The target is GDSL esterase/lipase At4g01130, from Pentapetalae.

Target sequence: MASDINRRRSFSLLVLIIVMLYGHKGDSKCDFEAIFNFGDSNSDTGGFWAAFPAQSGPWGMTYFKKPAGRASDGRLIIDFLAKSLGMPFLSPYLQSIGSDFRHGANFATLASTVLLPNTSLFVSGISPFSLAIQLNQMKQFKVNVDESHSLDRPGLKILPSKIVFGKSLYTFYIGQNDFTSNLASIGVERVKLYLPQVIGQIAGTIKEIYGIGGRTFLVLNLAPVGCYPAILTGYTHTDADLDKYGCLIPVNKAVKYYNTLLNKTLSQTRTELKNATVIYLDTHKILLDLFQHPKSYGMKHGIKACCGYGGRPYNFNQKLFCGNTKVIGNFSTTAKACHDPHNYVSWDGIHATEAANHHISMAILDGSISYPPFILNNLCSP

Starting minibinder sequence: SMTLEEMIERFARLFIGDEKVRKELLSFLRKAVDETDPGLSDDEKLRAAFEALIELFFENGLF

Structure prediction before any mutation:
Amino acid sequence: MASDINRRRSFSLLVLIIVMLYGHKGDSKCDFEAIFNFGDSNSDTGGFWAAFPAQSGPWGMTYFKKPAGRASDGRLIIDFLAKSLGMPFLSPYLQSIGSDFRHGANFATLASTVLLPNTSLFVSGISPFSLAIQLNQMKQFKVNVDESHSLDRPGLKILPSKIVFGKSLYTFYIGQNDFTSNLASIGVERVKLYLPQVIGQIAGTIKEIYGIGGRTFLVLNLAPVGCYPAILTGYTHTDADLDKYGCLIPVNKAVKYYNTLLNKTLSQTRTELKNATVIYLDTHKILLDLFQHPKSYGMKHGIKACCGYGGRPYNFNQKLFCGNTKVIGNFSTTAKACHDPHNYVSWDGIHATEAANHHISMAILDGSISYPPFILNNLCSP
Amino acid sequence: SMTLEEMIERFARLFIGDEKVRKELLSFLRKAVDETDPGLSDDEKLRAAFEALIELFFENGLF
Repeated sequence: MASDINRRRSFSLLVLIIVMLYGHKGDSKCDFEAIFNFGDSNSDTGGFWAAFPAQSGPWGMTYFKKPAGRASDGRLIIDFLAKSLGMPFLSPYLQSIGSDFRHGANFATLASTVLLPNTSLFVSGISPFSLAIQLNQMKQFKVNVDESHSLDRPGLKILPSKIVFGKSLYTFYIGQNDFTSNLASIGVERVKLYLPQVIGQIAGTIKEIYGIGGRTFLVLNLAPVGCYPAILTGYTHTDADLDKYGCLIPVNKAVKYYNTLLNKTLSQTRTELKNATVIYLDTHKILLDLFQHPKSYGMKHGIKACCGYGGRPYNFNQKLFCGNTKVIGNFSTTAKACHDPHNYVSWDGIHATEAANHHISMAILDGSISYPPFILNNLCSP
Repeated sequence: SMTLEEMIERFARLFIGDEKVRKELLSFLRKAVDETDPGLSDDEKLRAAFEALIELFFENGLF
């Protein structure tokens, strides 16, 4: 009797372990059927360049080996997330030819802000497709899906089913341009005054997407922009303003203020939205560590741009951006890419390399920077 | 075929915001085109104007 009971318990435990192991590997179903991404250049997969003249080299030189509509040498965080979930790279909403929206859409575009531009192009920064416009694109996408289903049209193979919106991941990586726009001209203390409004609109957008069926939201926080070659070059400072790693103390202090307020606001939003998951992703933590300790990641350069010109020690010049050619002192000069982008955290002094994006994505996927704790299910098979 | 002016106007319409911003964008793009080598093709002129716009965005902290 006791031996038989112990054999049954041992067999049951073994079966449970086997089911858990094989269930995770053999499961053809996905917790998420699609991704809808909102953002700026840090997650733009081609939307800006679908609306504007085509991107040129050296952009995309590593993974894609050609321009691929990404503000990097290769893949972005969103590319790694899509692949880990068994999805193709996310198609930009603004690109009609060659796009497949069965697994979601990417509304992110280079230079996008949360807030609508309301002043001069040359003073407040303009946003080609601010968050409100991206939200309207998402709403129009849902209308189009609902209409295609009600029309019973054969051959509408590039749109998802109408039940997808409750089974989708909604990702937000935006607000950096609201922070950085005019930072050099108005100073960080003036920037801080409007950051609550930026954060409030992100939370408001989440609530609107909840109203149309969204249930799972990931929000990446603000990067340590005080470590950016572009900000270090453009923001007036003295050596006393730099920390021991060479990052701008007053700028990164304001970034921490933003991130503290963002997390608090998302916590409030989480309590307000019944049956929703709202996750704060501390991607700032990983990117800061990359800038401060690049050798811990097998890299050589934290704050120096791979693709740029001049501006020692940063390889960044406000008048000659990555891949551009200008006449300087009667000489034609091109801002060239380095030969080894995998050794750099910064691609162009503004955007992360593929190598840096990969490390950040691994931290997202293992759940180590999610608040509350959250692990993405990475097994999807059609 | 679309003219250079038509391309610039369509480009500016993607900025759905304030009409003042749209007018400023049109003025900027026309000036950037006018400052190119007159011997360039319309596509080369548009690309040069676009590159100037991206530089303007980055100078103003829009990334």

All structures and binding outcomes here are computed, and none has been measured.

What does p.Phe15Arg do in the binder's first helix?

Prediction: Computed binding goes up sharply, and this variant becomes the current lead. Phe15 rests against target Ile126 and Pro128, whereas Arg15 has no lasting partner. Elsewhere, binder Phe57 and Leu62 leave target Ile126 for Phe129 and Ser127, respectively, and binder Val21 reaches target Pro117. The gain may reflect this repacking, since no direct arginine contact explains it.

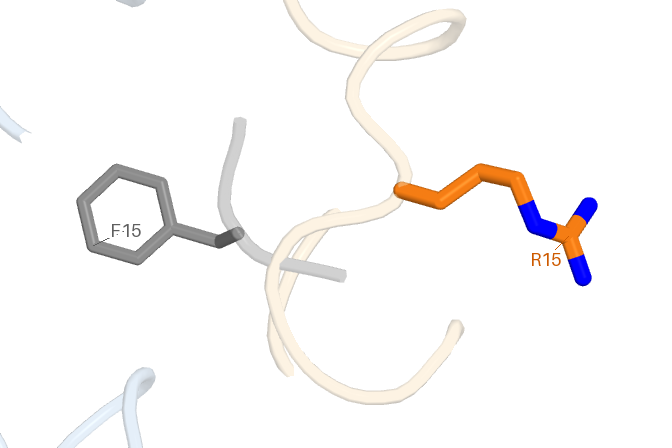
The p.Phe15Arg site, with the old binder laid onto the new pose, shows the old side chain in gray and the new in orange; target residues, blue in other close-ups, are too distant to draw. Here and below, any dashes link polar atoms that lie close in one sampled model; the text counts only contacts that most of the models share.

How does the binder fare with p.Ile16Phe in its first loop and p.Phe57Leu in helix 3?

Prediction: It ranks far worse than the current lead. Phe16 keeps isoleucine's contact with target Phe129 and adds Pro128. Leu57 still touches target Phe48 and Ala111 but trades Pro128 and Phe129 for Ile126. Leucine may cover this nonpolar patch less well than a ring, though either substitution could be responsible.

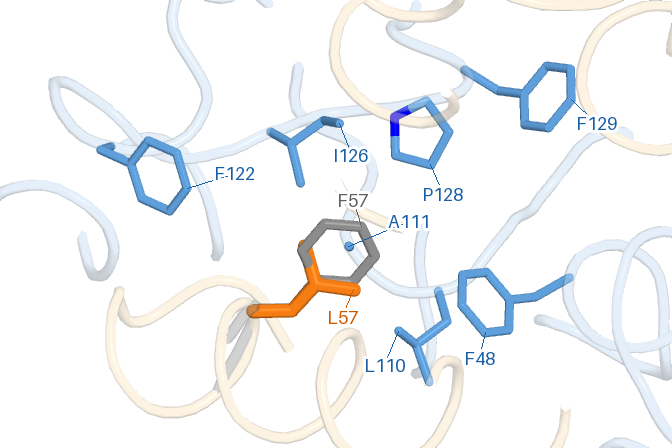
The p.Phe57Leu site is shown with target Phe48, Ala111, Ile126, Pro128 and Phe129.

What follows from p.Leu29Tyr in helix 2 together with p.Leu46Met in helix 3?

Prediction: The pair is predicted to impair binding and is dropped. Tyr29 grazes target Phe52 and Pro53, where Leu29 has no regular contact, while Met46 loses leucine's light touch on Pro53. Binder Phe57 also parts from target Pro128 and Phe129, which may matter more than these marginal contacts.

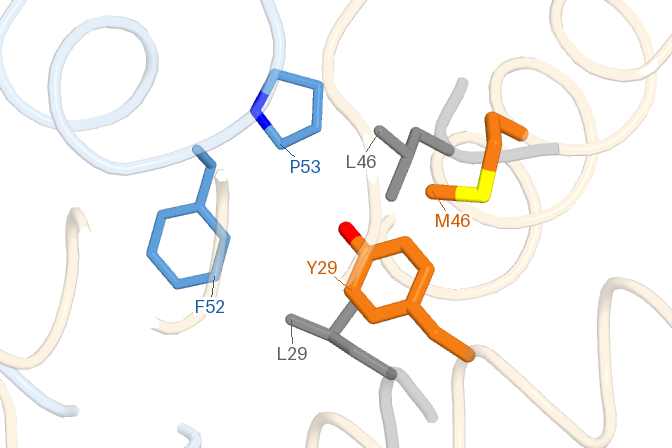
The substitutions p.Leu29Tyr and p.Leu46Met appear beside target Phe52 and Pro53.

What is the effect of p.Leu14Asn in helix 1?

Prediction: The design is much less likely to bind, by the model, so the current lead stays. Leu14 only brushes target Leu94, and Asn14 holds no contact. Binder Val21 loses target Pro117, and binder Phe57 loses target Pro128. Asparagine is polar and poorly suited to helices, so the cost may arise within the binder's own fold.

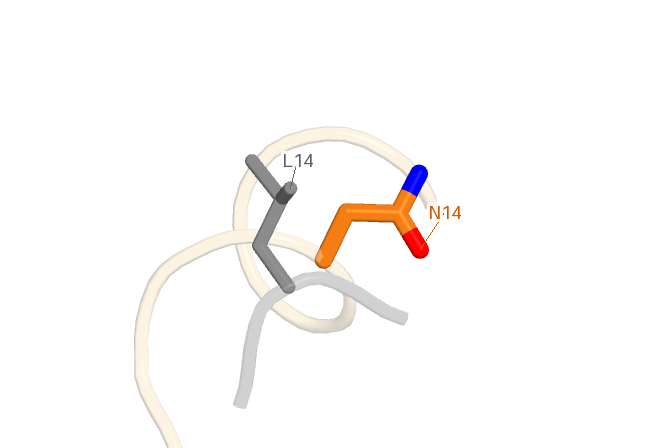
The p.Leu14Asn site is shown with the old binder laid onto the new pose and no target residue near enough to draw.

How do p.Arg47Lys and p.Leu53Ile, both in helix 3, affect the design?

Prediction: Computed binding goes down, and neither is kept. Arg47 hydrogen-bonds to the backbone of target Ala54, while Lys47 merely lies against that residue. Ile53 gains a contact with target Phe52 that leucine lacks, but binder Phe57 loses target Pro128 and Phe129. The losses plausibly outweigh the gains, which include a hydrogen bond from binder Arg15 to target Ala51.

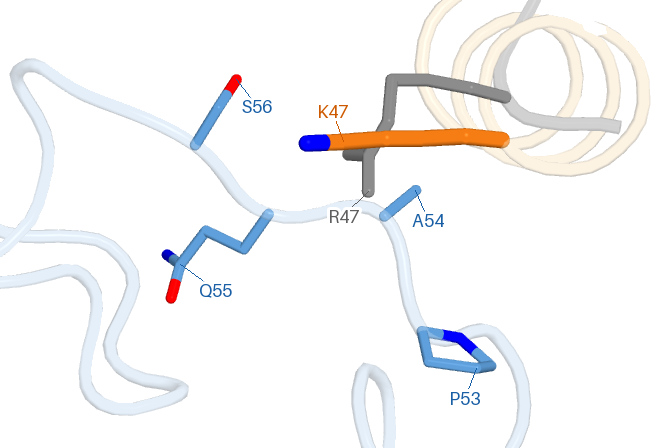
The p.Arg47Lys site appears with target Pro53, Ala54, Gln55 and Ser56.

What happens with p.Glu24Ile in helix 2 and p.Glu51Tyr in helix 3?

Prediction: This step ranks far worse and is set aside. In the current lead, Glu24 hydrogen-bonds to target Ser120 and the backbone of Leu121, while Glu51 just reaches target Asn324. An isoleucine side chain cannot make those bonds, a possible cause, but the variant has no reliable placement from which to read contacts.

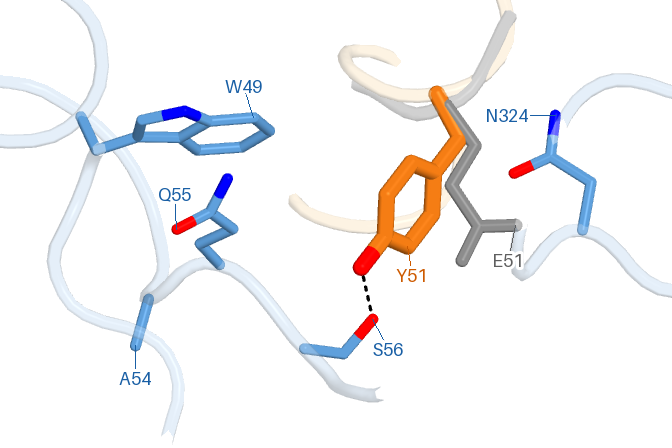
The p.Glu51Tyr site is drawn with target Trp49, Ala54, Gln55, Ser56 and Asn324.

And with p.Arg10Leu in helix 1 plus p.Ile54Ala in helix 3?

Prediction: Computed binding falls steeply, leaving the current lead unchanged. Arg10 hydrogen-bonds to the backbone of target Ala50, and Ile54 nestles against target Phe48 and Trp49. The substitutions remove a hydrogen-bond donor and nonpolar bulk. Either loss could matter, and the new binding arrangement is uncertain.

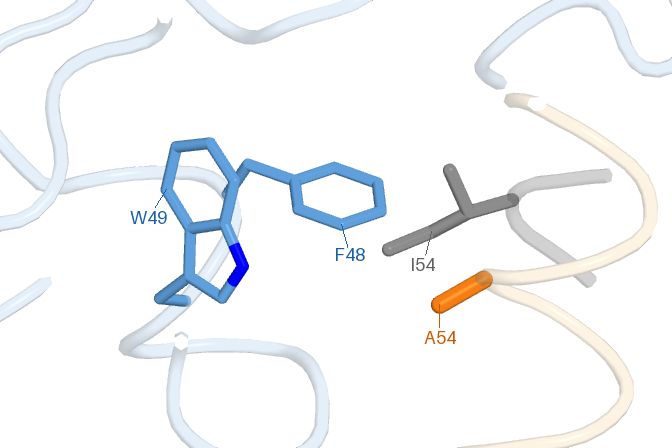
The p.Ile54Ala site sits beside target Phe48 and Trp49.

How does p.Ile16Arg in the loop combine with p.Phe58Ile in helix 3?

Prediction: Together they are predicted to impair binding severely and are discarded. Ile16 touches target Phe129, and Phe58 fits against target Phe321, Ile350 and His351. A charge may suit the first site poorly, and a smaller side chain may underfill the second, but the model cannot place this variant with confidence.

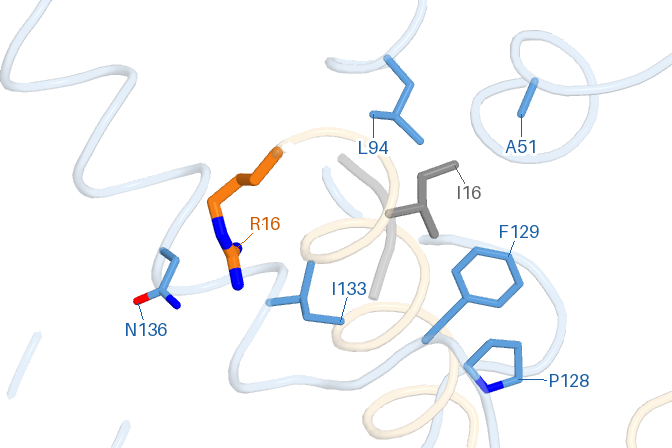
The p.Ile16Arg variant is laid onto the earlier pose, near target Leu94, Pro128, Phe129 and Ile133.

What comes of p.Met7Val in helix 1 and p.Phe50Ala in helix 3?

Prediction: The design ranks better, and both substitutions join the current lead. Val7 meets target Phe52, whereas Met7 has no consistent partner. Binder Ala50 keeps phenylalanine's contacts with target Trp49 and Phe52 but not Pro53. Binder Leu29 and Ile54 gain target Phe52 and Leu110, respectively, and binder Glu51 hydrogen-bonds to target Ser56. Less bulk may let the helices settle around the target's aromatic rings, though neither substitution is tested alone.

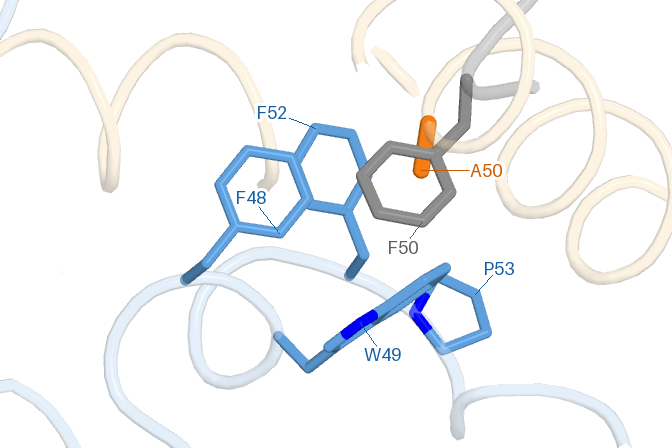
The p.Phe50Ala site is shown with target Phe48, Trp49, Phe52 and Pro53.

What do p.Phe11Tyr in helix 1 and p.Phe57Asn in helix 3 do?

Prediction: By the model, this variant is far less likely to bind, and it is not retained. Phe11 lies against target Ala51, Phe52 and Phe129, and Phe57 against target Leu110, Ala111, Pro128 and Phe129. Both substitutions bring polar groups to nonpolar surfaces, a plausible penalty, although no dependable complex emerges.

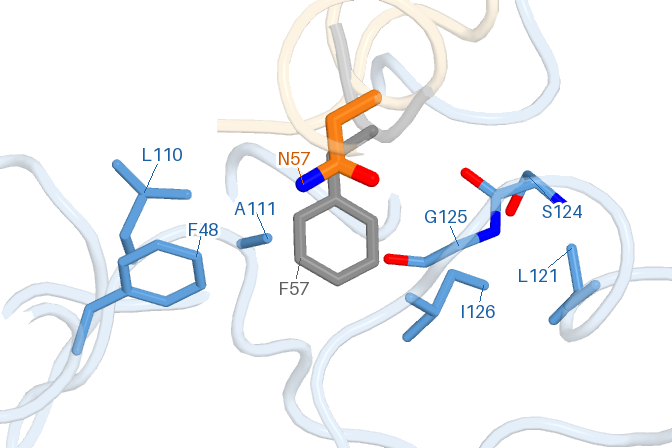
The p.Phe57Asn site appears among target Phe48, Leu110, Ala111, Leu121 and Ile126.

What about p.Phe57Tyr on its own?

Prediction: It ranks far worse, so Phe57 stays. One added hydroxyl is enough to leave the binder's placement unresolved. The patch formed by target Leu110, Ala111, Pro128 and Phe129 may offer that group neither room nor a hydrogen-bond partner. A preference for phenylalanine also fits the steps containing Leu57 and Asn57.

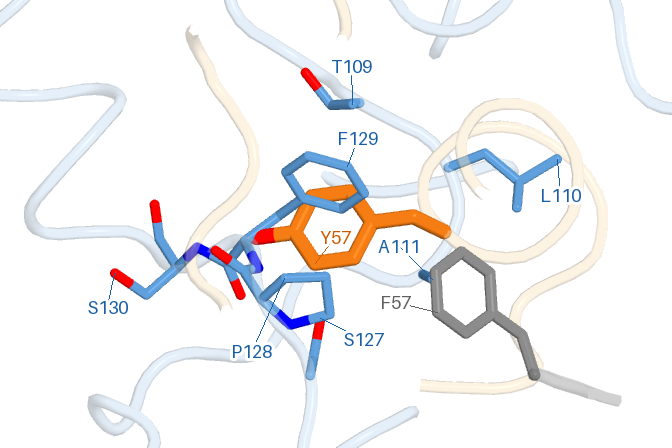
The p.Phe57Tyr variant is laid onto the earlier pose, beside target Leu110, Ala111, Pro128 and Phe129.

How does the design respond to p.Leu46Trp in helix 3?

Prediction: Computed binding goes down, and leucine is retained. Trp46 keeps leucine's contact with target Pro53 and adds Phe52, but binder Ala50 loses target Trp49 and binder Phe57 loses target Leu110. The large ring may disturb the fit farther along the helix.

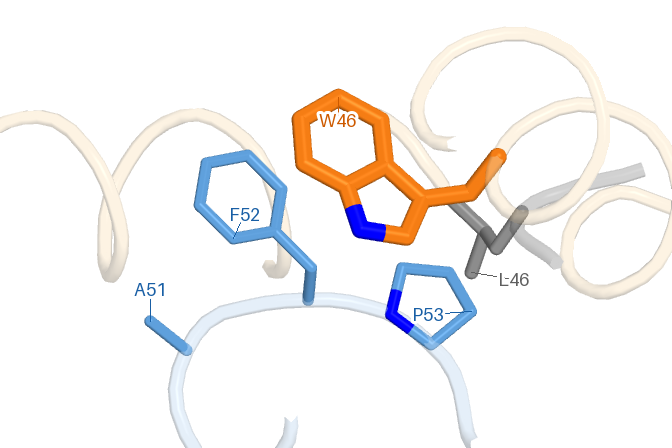
The p.Leu46Trp site is drawn with target Ala51, Phe52 and Pro53.

What does p.Ile16Val do in the binder's first loop?

Prediction: It is predicted to improve binding greatly and is carried forward. Both residues touch target Pro128 and Phe129, so the contact changes lie elsewhere. Binder Phe11 gains target Phe48, and binder Arg15 hydrogen-bonds to the backbones of target Gly47 and Ala50. Binder Arg10 gives up its bond to that alanine, while binder Leu25 and Leu29 lose target Pro128 and Phe52, respectively. Trimming one carbon may let helix 1 seat more favorably.

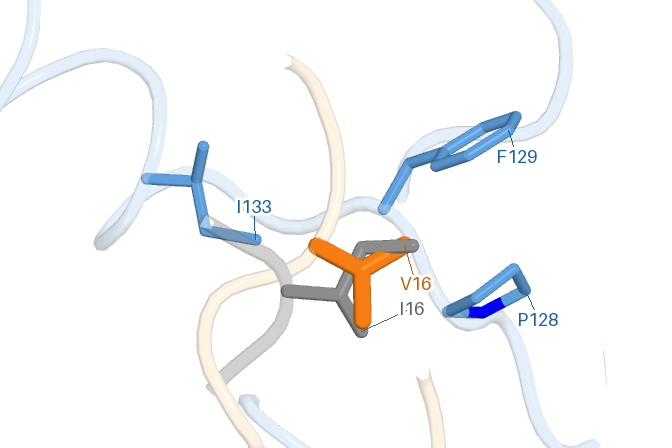
The p.Ile16Val site is shown with target Pro128, Phe129 and Ile133.

What results from p.Arg47Trp and p.Glu59Gln in helix 3?

Prediction: Computed binding drops sharply, and the current lead stands. Arg47 leans on target Trp49 and hydrogen-bonds to the backbone of Ala54, while Glu59 touches target Phe321. Losing arginine's bond would fit the Lys47 step too, but both steps carry a second substitution, and this variant's contacts cannot be trusted.

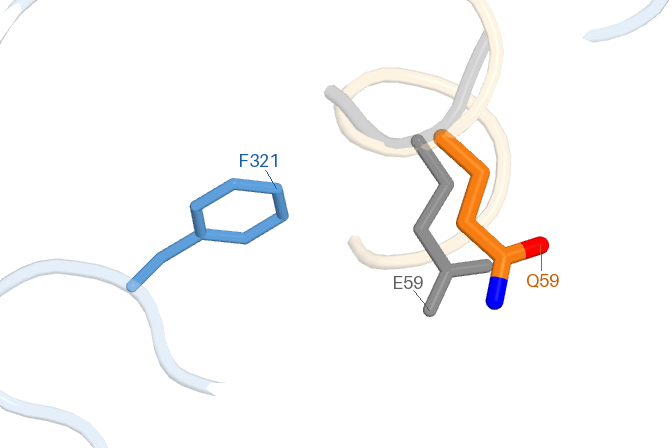
The p.Glu59Gln site appears beside target Phe321.

Which design ranks best overall?

It combines p.Met7Val, p.Phe15Arg, p.Ile16Val and p.Phe50Ala, ranks far better than the start, and has a confidently predicted interface.

Final sequence: SMTLEEVIERFARLRVGDEKVRKELLSFLRKAVDETDPGLSDDEKLRAAAEALIELFFENGLF

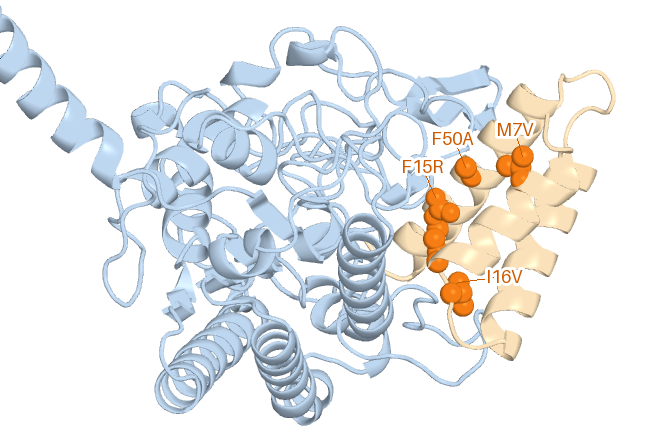
The whole final complex shows the target in pale blue and the binder in pale orange, with side chains that differ from the start as orange spheres.

What does this target want from a binder?

The predictions favor closely fitting nonpolar side chains. Binder Val7, Phe11, Ala50 and Ile54 cover the target's aromatic cluster of Phe48, Trp49 and Phe52. Binder Val16 and Phe57 meet target Pro128 and Phe129, while binder Phe58 and Phe63 bring rings to target Ile350.

Polar anchors complete the modelled interface. Binder Arg15 bonds to the target backbone at Gly47, Phe48 and Ala50, as binder Arg47 does at Ala54. Binder Glu24 and Glu51 hydrogen-bond to target Ser120 and Ser56, respectively, and binder Glu55 forms a salt bridge with target Lys326.

Within the binder, the predictions favor arginine at 15, valine at 16, and smaller residues at 7 and 50 as a pair. They disfavor a hydroxyl on Phe57, asparagine at 14 and tryptophan at 46. More tentatively, since the evidence comes from paired substitutions, they favor leaving Phe11, Glu24, Arg47, Ile54 and Phe58 intact.